Varying a nanobody against a Leptospira antagonist of anti-sigma factor

A glutamate on a loop of the target, an antagonist of anti-sigma factor from Leptospira, lay where the framework and two binding loops of a 123-residue nanobody converged. All structures here were modelled, and every effect on binding was computed, not measured.

Target sequence: MSFSLYTDFQESEVPVLKVKIEDELTIYEASQFKEKIDLILQNSATVLEIDIFKIQKIDTSCLQILLSFKKVALTKYEQVRFVNFSNNVLSLIDLYNLSDFFRDSIRPSKEEVPEKEVKY

Starting nanobody: QLQLQESGPGLVKPSETLSLTCTVSGGSLLVGLQLWSWIRQPPGKGLEWIGHIGSKRRTNYNPSLENRVTISVDTSKNQFSLKLSSVTAADTAVYYCARIDLDPSESDNKTYRGQGTLVTVSS

Predicted complex (target, then binder):
Amino acid sequence: MSFSLYTDFQESEVPVLKVKIEDELTIYEASQFKEKIDLILQNSATVLEIDIFKIQKIDTSCLQILLSFKKVALTKYEQVRFVNFSNNVLSLIDLYNLSDFFRDSIRPSKEEVPEKEVKY
Amino acid sequence: QLQLQESGPGLVKPSETLSLTCTVSGGSLLVGLQLWSWIRQPPGKGLEWIGHIGSKRRTNYNPSLENRVTISVDTSKNQFSLKLSSVTAADTAVYYCARIDLDPSESDNKTYRGQGTLVTVSS
């Protein structure tokens, strides 16, 4: 029972903070996960990119932490991207009808009602 | 058609403030996923980003310059500006204003630069 969270700051004319989250995110990790991910809100980068491909398990408690985190991050960063969705995360998105929340990070398939927001 | 035009003094004395304005035509400031940026190129060196202001009026500055840099917007004139305080000869460079388009579908951003203006810091 553990998770890993790695950060990589890319200094450039558009500073990017890249974050990788891996392994298990269940109720057993929730307190520590919230503490670590909230530190990301203190970074001064312009773009936040969160790679979630290697999340092996995620439950509803940690999914709620991610949803709440994205809301706050969008007030701090010009762009927040979740990339490389694992099959487990995609199943939870589908199960809880969360496609609207992630619309700027994935393209909905036939099982979700598409968001009609125009890309800038 | 987007056009960016830098303007300001070409000569600035040491310890004074460098002040440049970028006039934007063919586009509107603070709309969409766009950053309004200042970049410079010192003689014989590569490009160095200075900072930008985004659609939420949030600024982000190069840490090496951050205590000396202010970027601001005047939407009524469709202009954004750079102030760099306490200049030295090391601040001599060609200064460019730019628009950077952040693309949520692709990882590549697109940059549209002005022609640039040389600012020399000299006594």

Numbering runs sequentially along each chain and follows no antibody scheme. The glutamate, target E13, touched binder W49 and I100 and formed hydrogen bonds with binder T111 and, through its backbone, H52. The site also took in the target loops carrying T46 and E78. Each mutant was compared with the template, meaning the best design up to that point.

The first change, G32P, replaced a CDR1 glycine that had no lasting contact with the target. The predicted interface was far better than the template's, and the change was kept. Proline only grazed target E78, but binder L33 gained a backbone hydrogen bond to E78 and contact with target Q79, while binder K56 met target T75. Proline restricts the backbone, so it may have held CDR1 in a shape that let its neighbour engage.

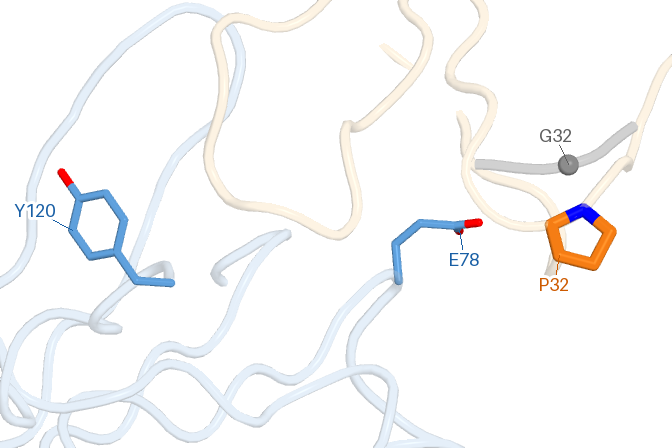
G32P with target E78 and Y120, showing the old residue in gray, the new one in orange and target residues in blue. These views use one predicted model apiece and draw its polar contacts as dashes; the text follows the consensus of the predictions, so the two can differ.

D108E lengthened a CDR3 aspartate that made no regular contact. Its computed effect on binding was neutral, and the template stayed. The glutamate found no partner either, and binder E106 lost touch with target R107 at no evident cost.

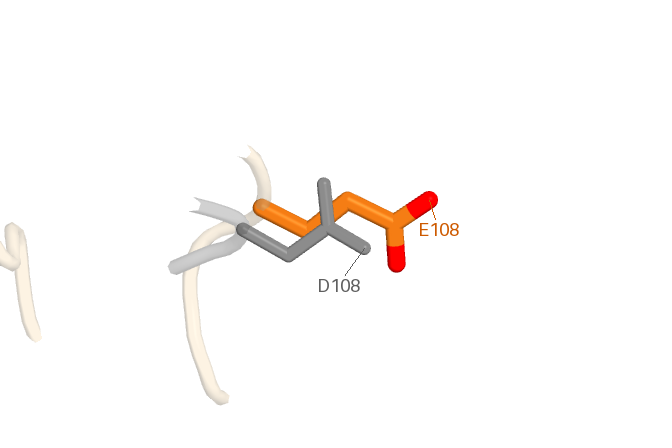
D108E, with no target residue near enough to draw.

N60H altered a CDR2 asparagine that rested on target P15 and hydrogen-bonded to target T46 and the S44 backbone. The mutant was expected to bind more strongly and became the template. Histidine stayed against P15 but bonded instead to target E11 and the S12 backbone. Binder S37 gained a hydrogen bond to target E13 and binder W49 met E11, although binder L102 left target V14. The ring probably seated the nanobody better along this acidic loop.

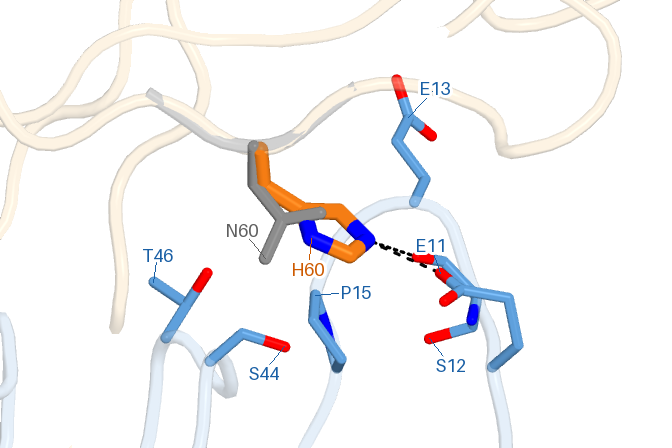
N60H with target E11, S12, E13, P15, S44 and T46, the old binder overlaid on the new pose.

P32V exchanged the proline that brushed target E78 for valine. Predicted binding was lower, so proline remained. Valine made no lasting contact, the nanobody shifted, and binder W49 parted from target E11. Binder L33 lost its backbone hydrogen bond to E78, while binder K56 gained one. With glycine and valine both trailing proline, the ring's constraint on the backbone seemed to be what mattered.

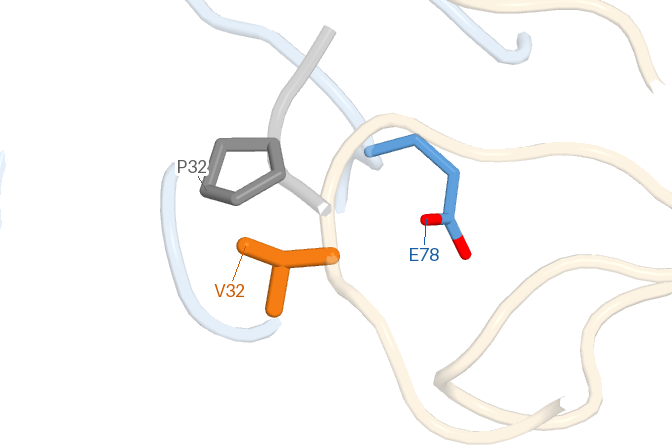
P32V beside target E78.

R57E reversed the charge of a CDR2 residue with no settled partner on the target. The modelled association was about as strong as the template's, and the change was not kept. The nanobody shifted, but the glutamate also stayed free, which probably explained the tolerance.

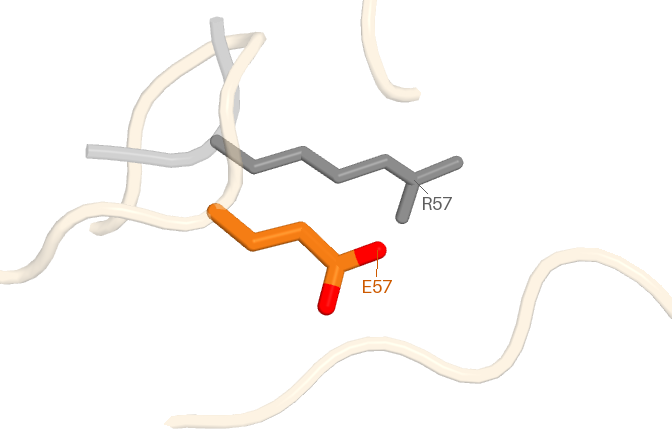
R57E, with no target residue close enough to show.

H52T shortened a CDR2 histidine that lay against target T46 and hydrogen-bonded to both T46 and the target E13 backbone. The computed interface was far worse, and histidine stayed. Threonine preserved the E13 bond but lost both interactions with T46. The pose moved, and although binder L102 regained target V14, the bonds from binder S37 to E13 and from binder H60 to target S12 disappeared. Histidine apparently bridged two target loops across a gap that threonine could not span.

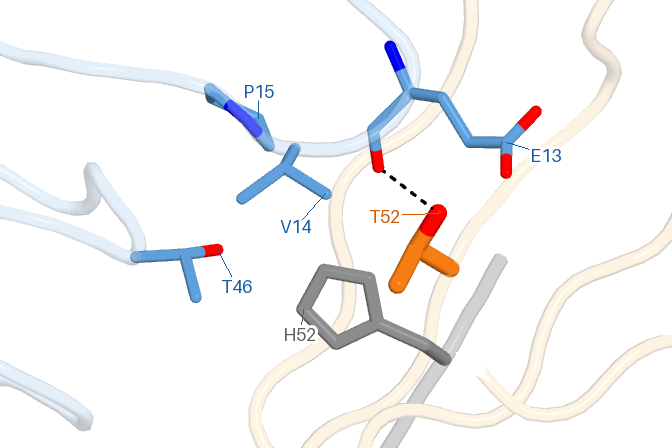
H52T with target E13, V14, P15 and T46.

D103G removed a CDR3 side chain that only skimmed target Q79 and R81. The predicted effect on binding was positive, and this mutant became the template. The glycine backbone hydrogen-bonded to Q79, while binder E106 settled against target V16 and formed a salt bridge with target K18. Glycine allows backbone angles that other residues resist, which may have let CDR3 lie closer to these strands.

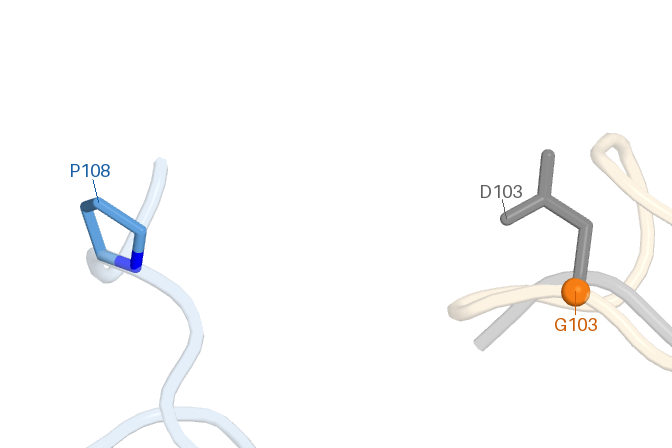
D103G with target P108.

S37R put a long, positive side chain in place of the CDR1 serine that hydrogen-bonded to target E13. Weaker binding was predicted, and serine was retained. Arginine lay against E13, bonded to its backbone and formed a salt bridge with it. However, binder W49 lost target E11, and binder I100 lost target E13 and V14. The added bulk probably cost more in neighbouring contacts than the charge pair returned.

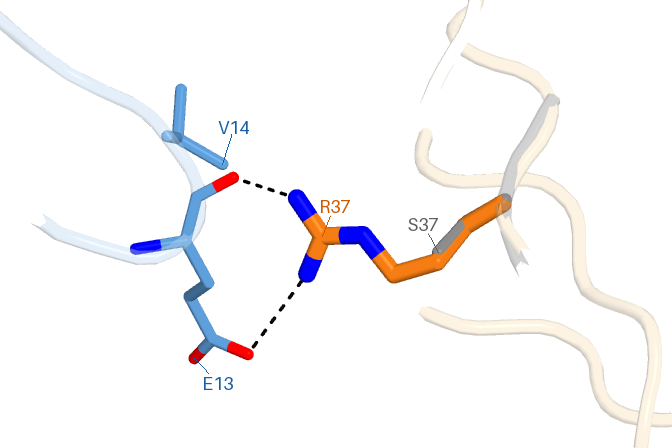
S37R with target E13 and V14, the old binder overlaid on the new pose.

R58G removed a CDR2 arginine that leaned on target K76 and bonded to its backbone, placing two positive charges close together. Computed binding held steady, leaving the template unchanged. Glycine had no lasting contact, binder S37 lost its bond to target E13, and the backbone of binder P104 gained one to target R81. Relief from charge repulsion may have offset the lost contacts.

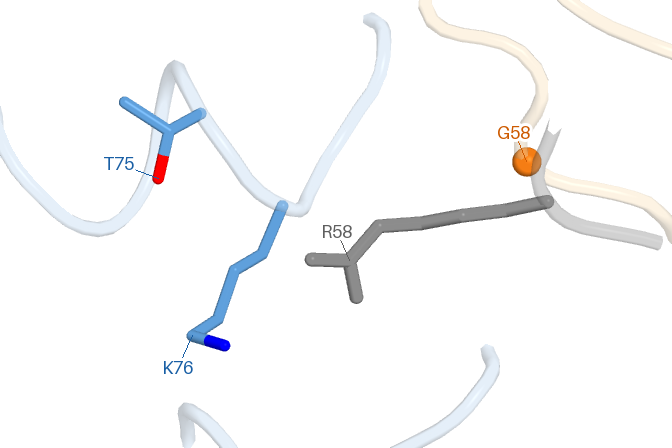
R58G with target T75 and K76.

L35D placed an aspartate where a CDR1 leucine nestled among target V14, T46 and E78. The association was predicted to be far weaker, and the change was dropped. No reliable pose emerged, so new contacts could not be read. A short acid would plausibly lose the nonpolar contact with V14 and repel E78.

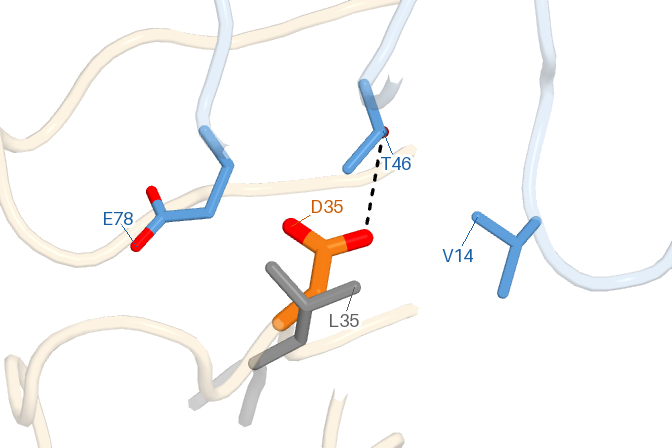
L35D with target V14, T46 and E78.

G54D added a side chain to a CDR2 glycine in faint contact with target E78. The modelled interface was about equal to that of the template, which stayed. Aspartate pressed against E78 despite their like charges, while binder R58 formed a salt bridge with E78 and binder K56 left target T75. These gains and losses may have cancelled.

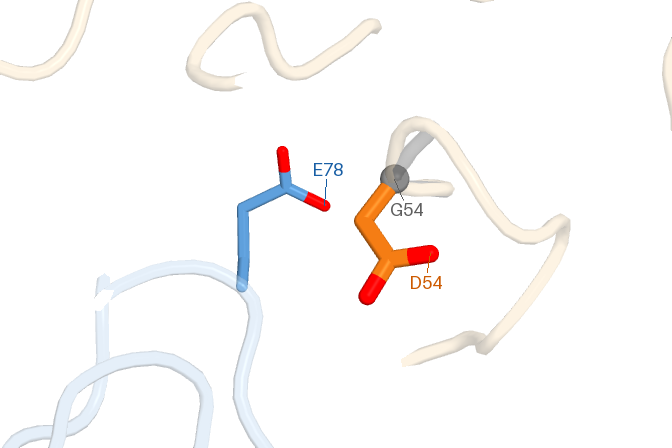
G54D with target E78, the old binder overlaid on the new pose.

S37Q replaced the serine bonded to target E13 with a longer, uncharged side chain. The expected effect on binding was neutral, so serine stayed. Glutamine also hydrogen-bonded to E13, though binder I100 lost contact with that residue. It disturbed fewer neighbours than arginine had, which may be why it was tolerated.

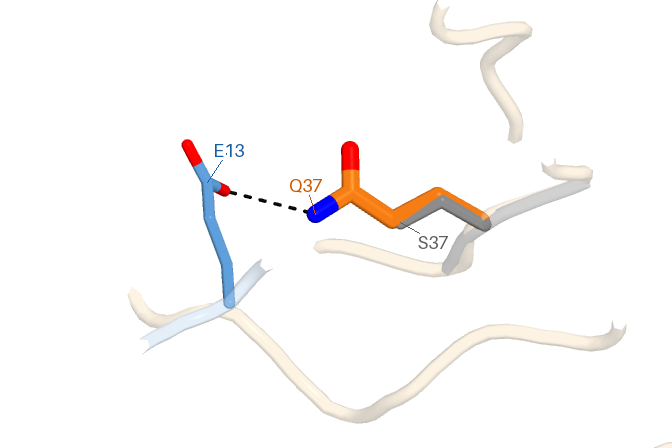
S37Q with target E13, the old binder overlaid on the new pose.

P104S changed a CDR3 proline that lightly touched target Q79, R81 and R107. The mutant was predicted to bind on par with the template and was set aside. Serine made a backbone hydrogen bond to R81, apparently worth little, perhaps because water could satisfy the same groups.

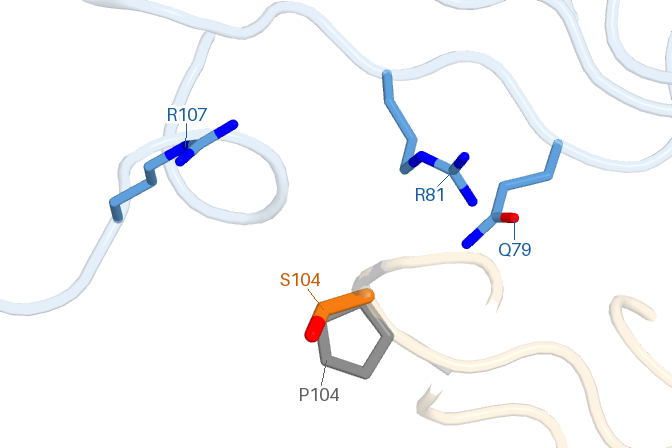
P104S with target Q79, R81 and R107.

P104D swapped the same proline for an acid, near target R81 and R107. Modelled binding was again steady, and proline remained. Aspartate made the backbone bond to R81, lay against R107 and formed a salt bridge with it. These contacts did not explain the lack of improvement.

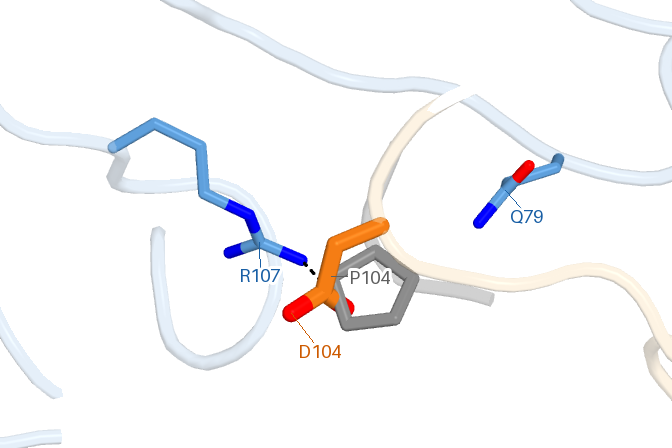
P104D with target Q79 and R107.

R58I substituted a branched, nonpolar residue for the arginine beside target K76. The computed association was about as strong as the template's, and the change was not adopted. Isoleucine touched target K76, Y77 and E78 and made a backbone hydrogen bond to E78, while binder K56 gained bonds to Y77 and E78. In exchange, binder L33 and S55 each lost a bond to E78, and binder S37 lost its bond to target E13. One network seemed to have replaced another of similar value.

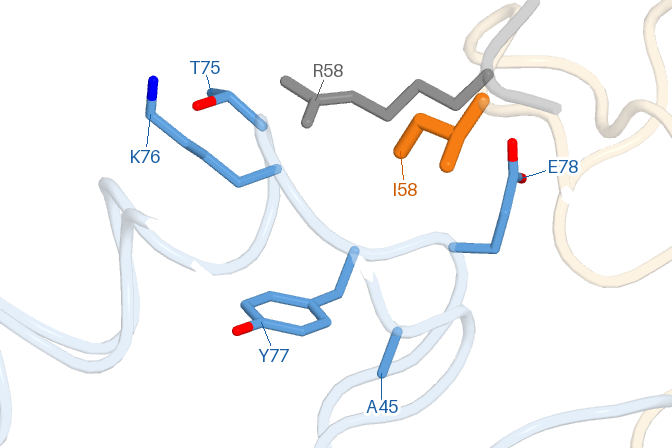
R58I with target A45, T75, K76, Y77 and E78, the old binder overlaid on the new pose.

L35K brought a positive charge to the leucine's place among target V14, T46 and E78. The predicted interface was far worse, and leucine stayed. The nanobody could not be placed with confidence. Since both charges fared badly, repulsion from E78 could not be the whole explanation. More likely, this spot favored a nonpolar side chain and penalized burying any charge.

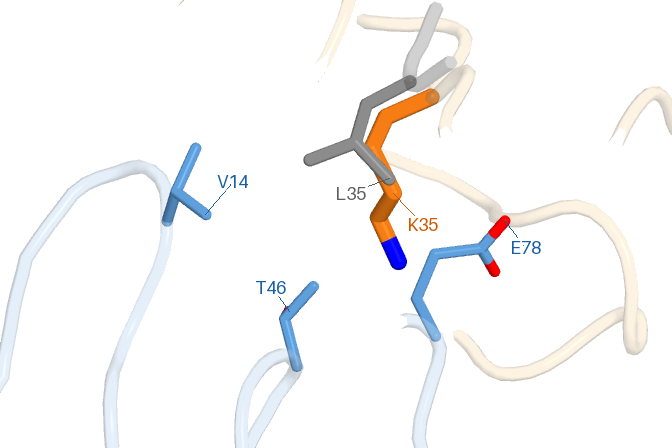
L35K with target V14, T46 and E78.

H60Y enlarged the ring that rested on target P15 and hydrogen-bonded to target E11. Its predicted effect on binding was neutral, and histidine was retained. Tyrosine kept both interactions and reached target F9, while binder P104 gained a backbone bond to target R81. Either ring appeared able to cover P15 while reaching E11, which asparagine had not done.

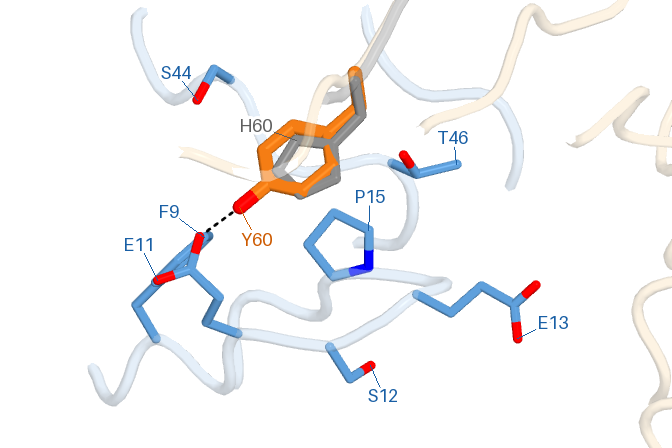
H60Y with target F9, E11, S12, E13, P15, S44 and T46.

The best design overall carried G32P, N60H and D103G. Its interface was modelled with confidence, and its predicted binding was far better than that of the starting nanobody.

Final sequence: QLQLQESGPGLVKPSETLSLTCTVSGGSLLVPLQLWSWIRQPPGKGLEWIGHIGSKRRTHYNPSLENRVTISVDTSKNQFSLKLSSVTAADTAVYYCARIDLGPSESDNKTYRGQGTLVTVSS

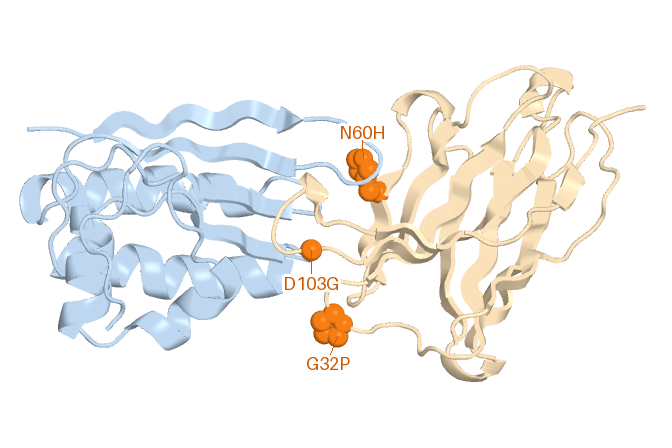
The whole final complex, with the target pale blue, the binder pale orange and the changes G32P, N60H and D103G as orange spheres.

For this target, the predictions favored a binder that tied the E11 to P15 loop to the loops carrying T46 and E78. The largest losses pointed to two binder residues as anchors: nonpolar L35 against target V14, T46 and E78, and H52 spanning the target E13 backbone and T46. Around them, the models preferred proline at binder position 32, a hydrogen-bonding ring such as histidine or tyrosine at 60, an uncharged polar residue at 37, and glycine at 103, where CDR3 met the target's strands.

The predictions argued against either charge at binder position 35, a short threonine at 52, a bulky arginine at 37 and giving up the proline at 32. Binder positions 54, 57, 58, 104 and 108 tolerated the changes tried without benefiting, even when a new salt bridge formed. Overall, they favored suitable loop shape and well-fitted anchors over simply adding charge pairs.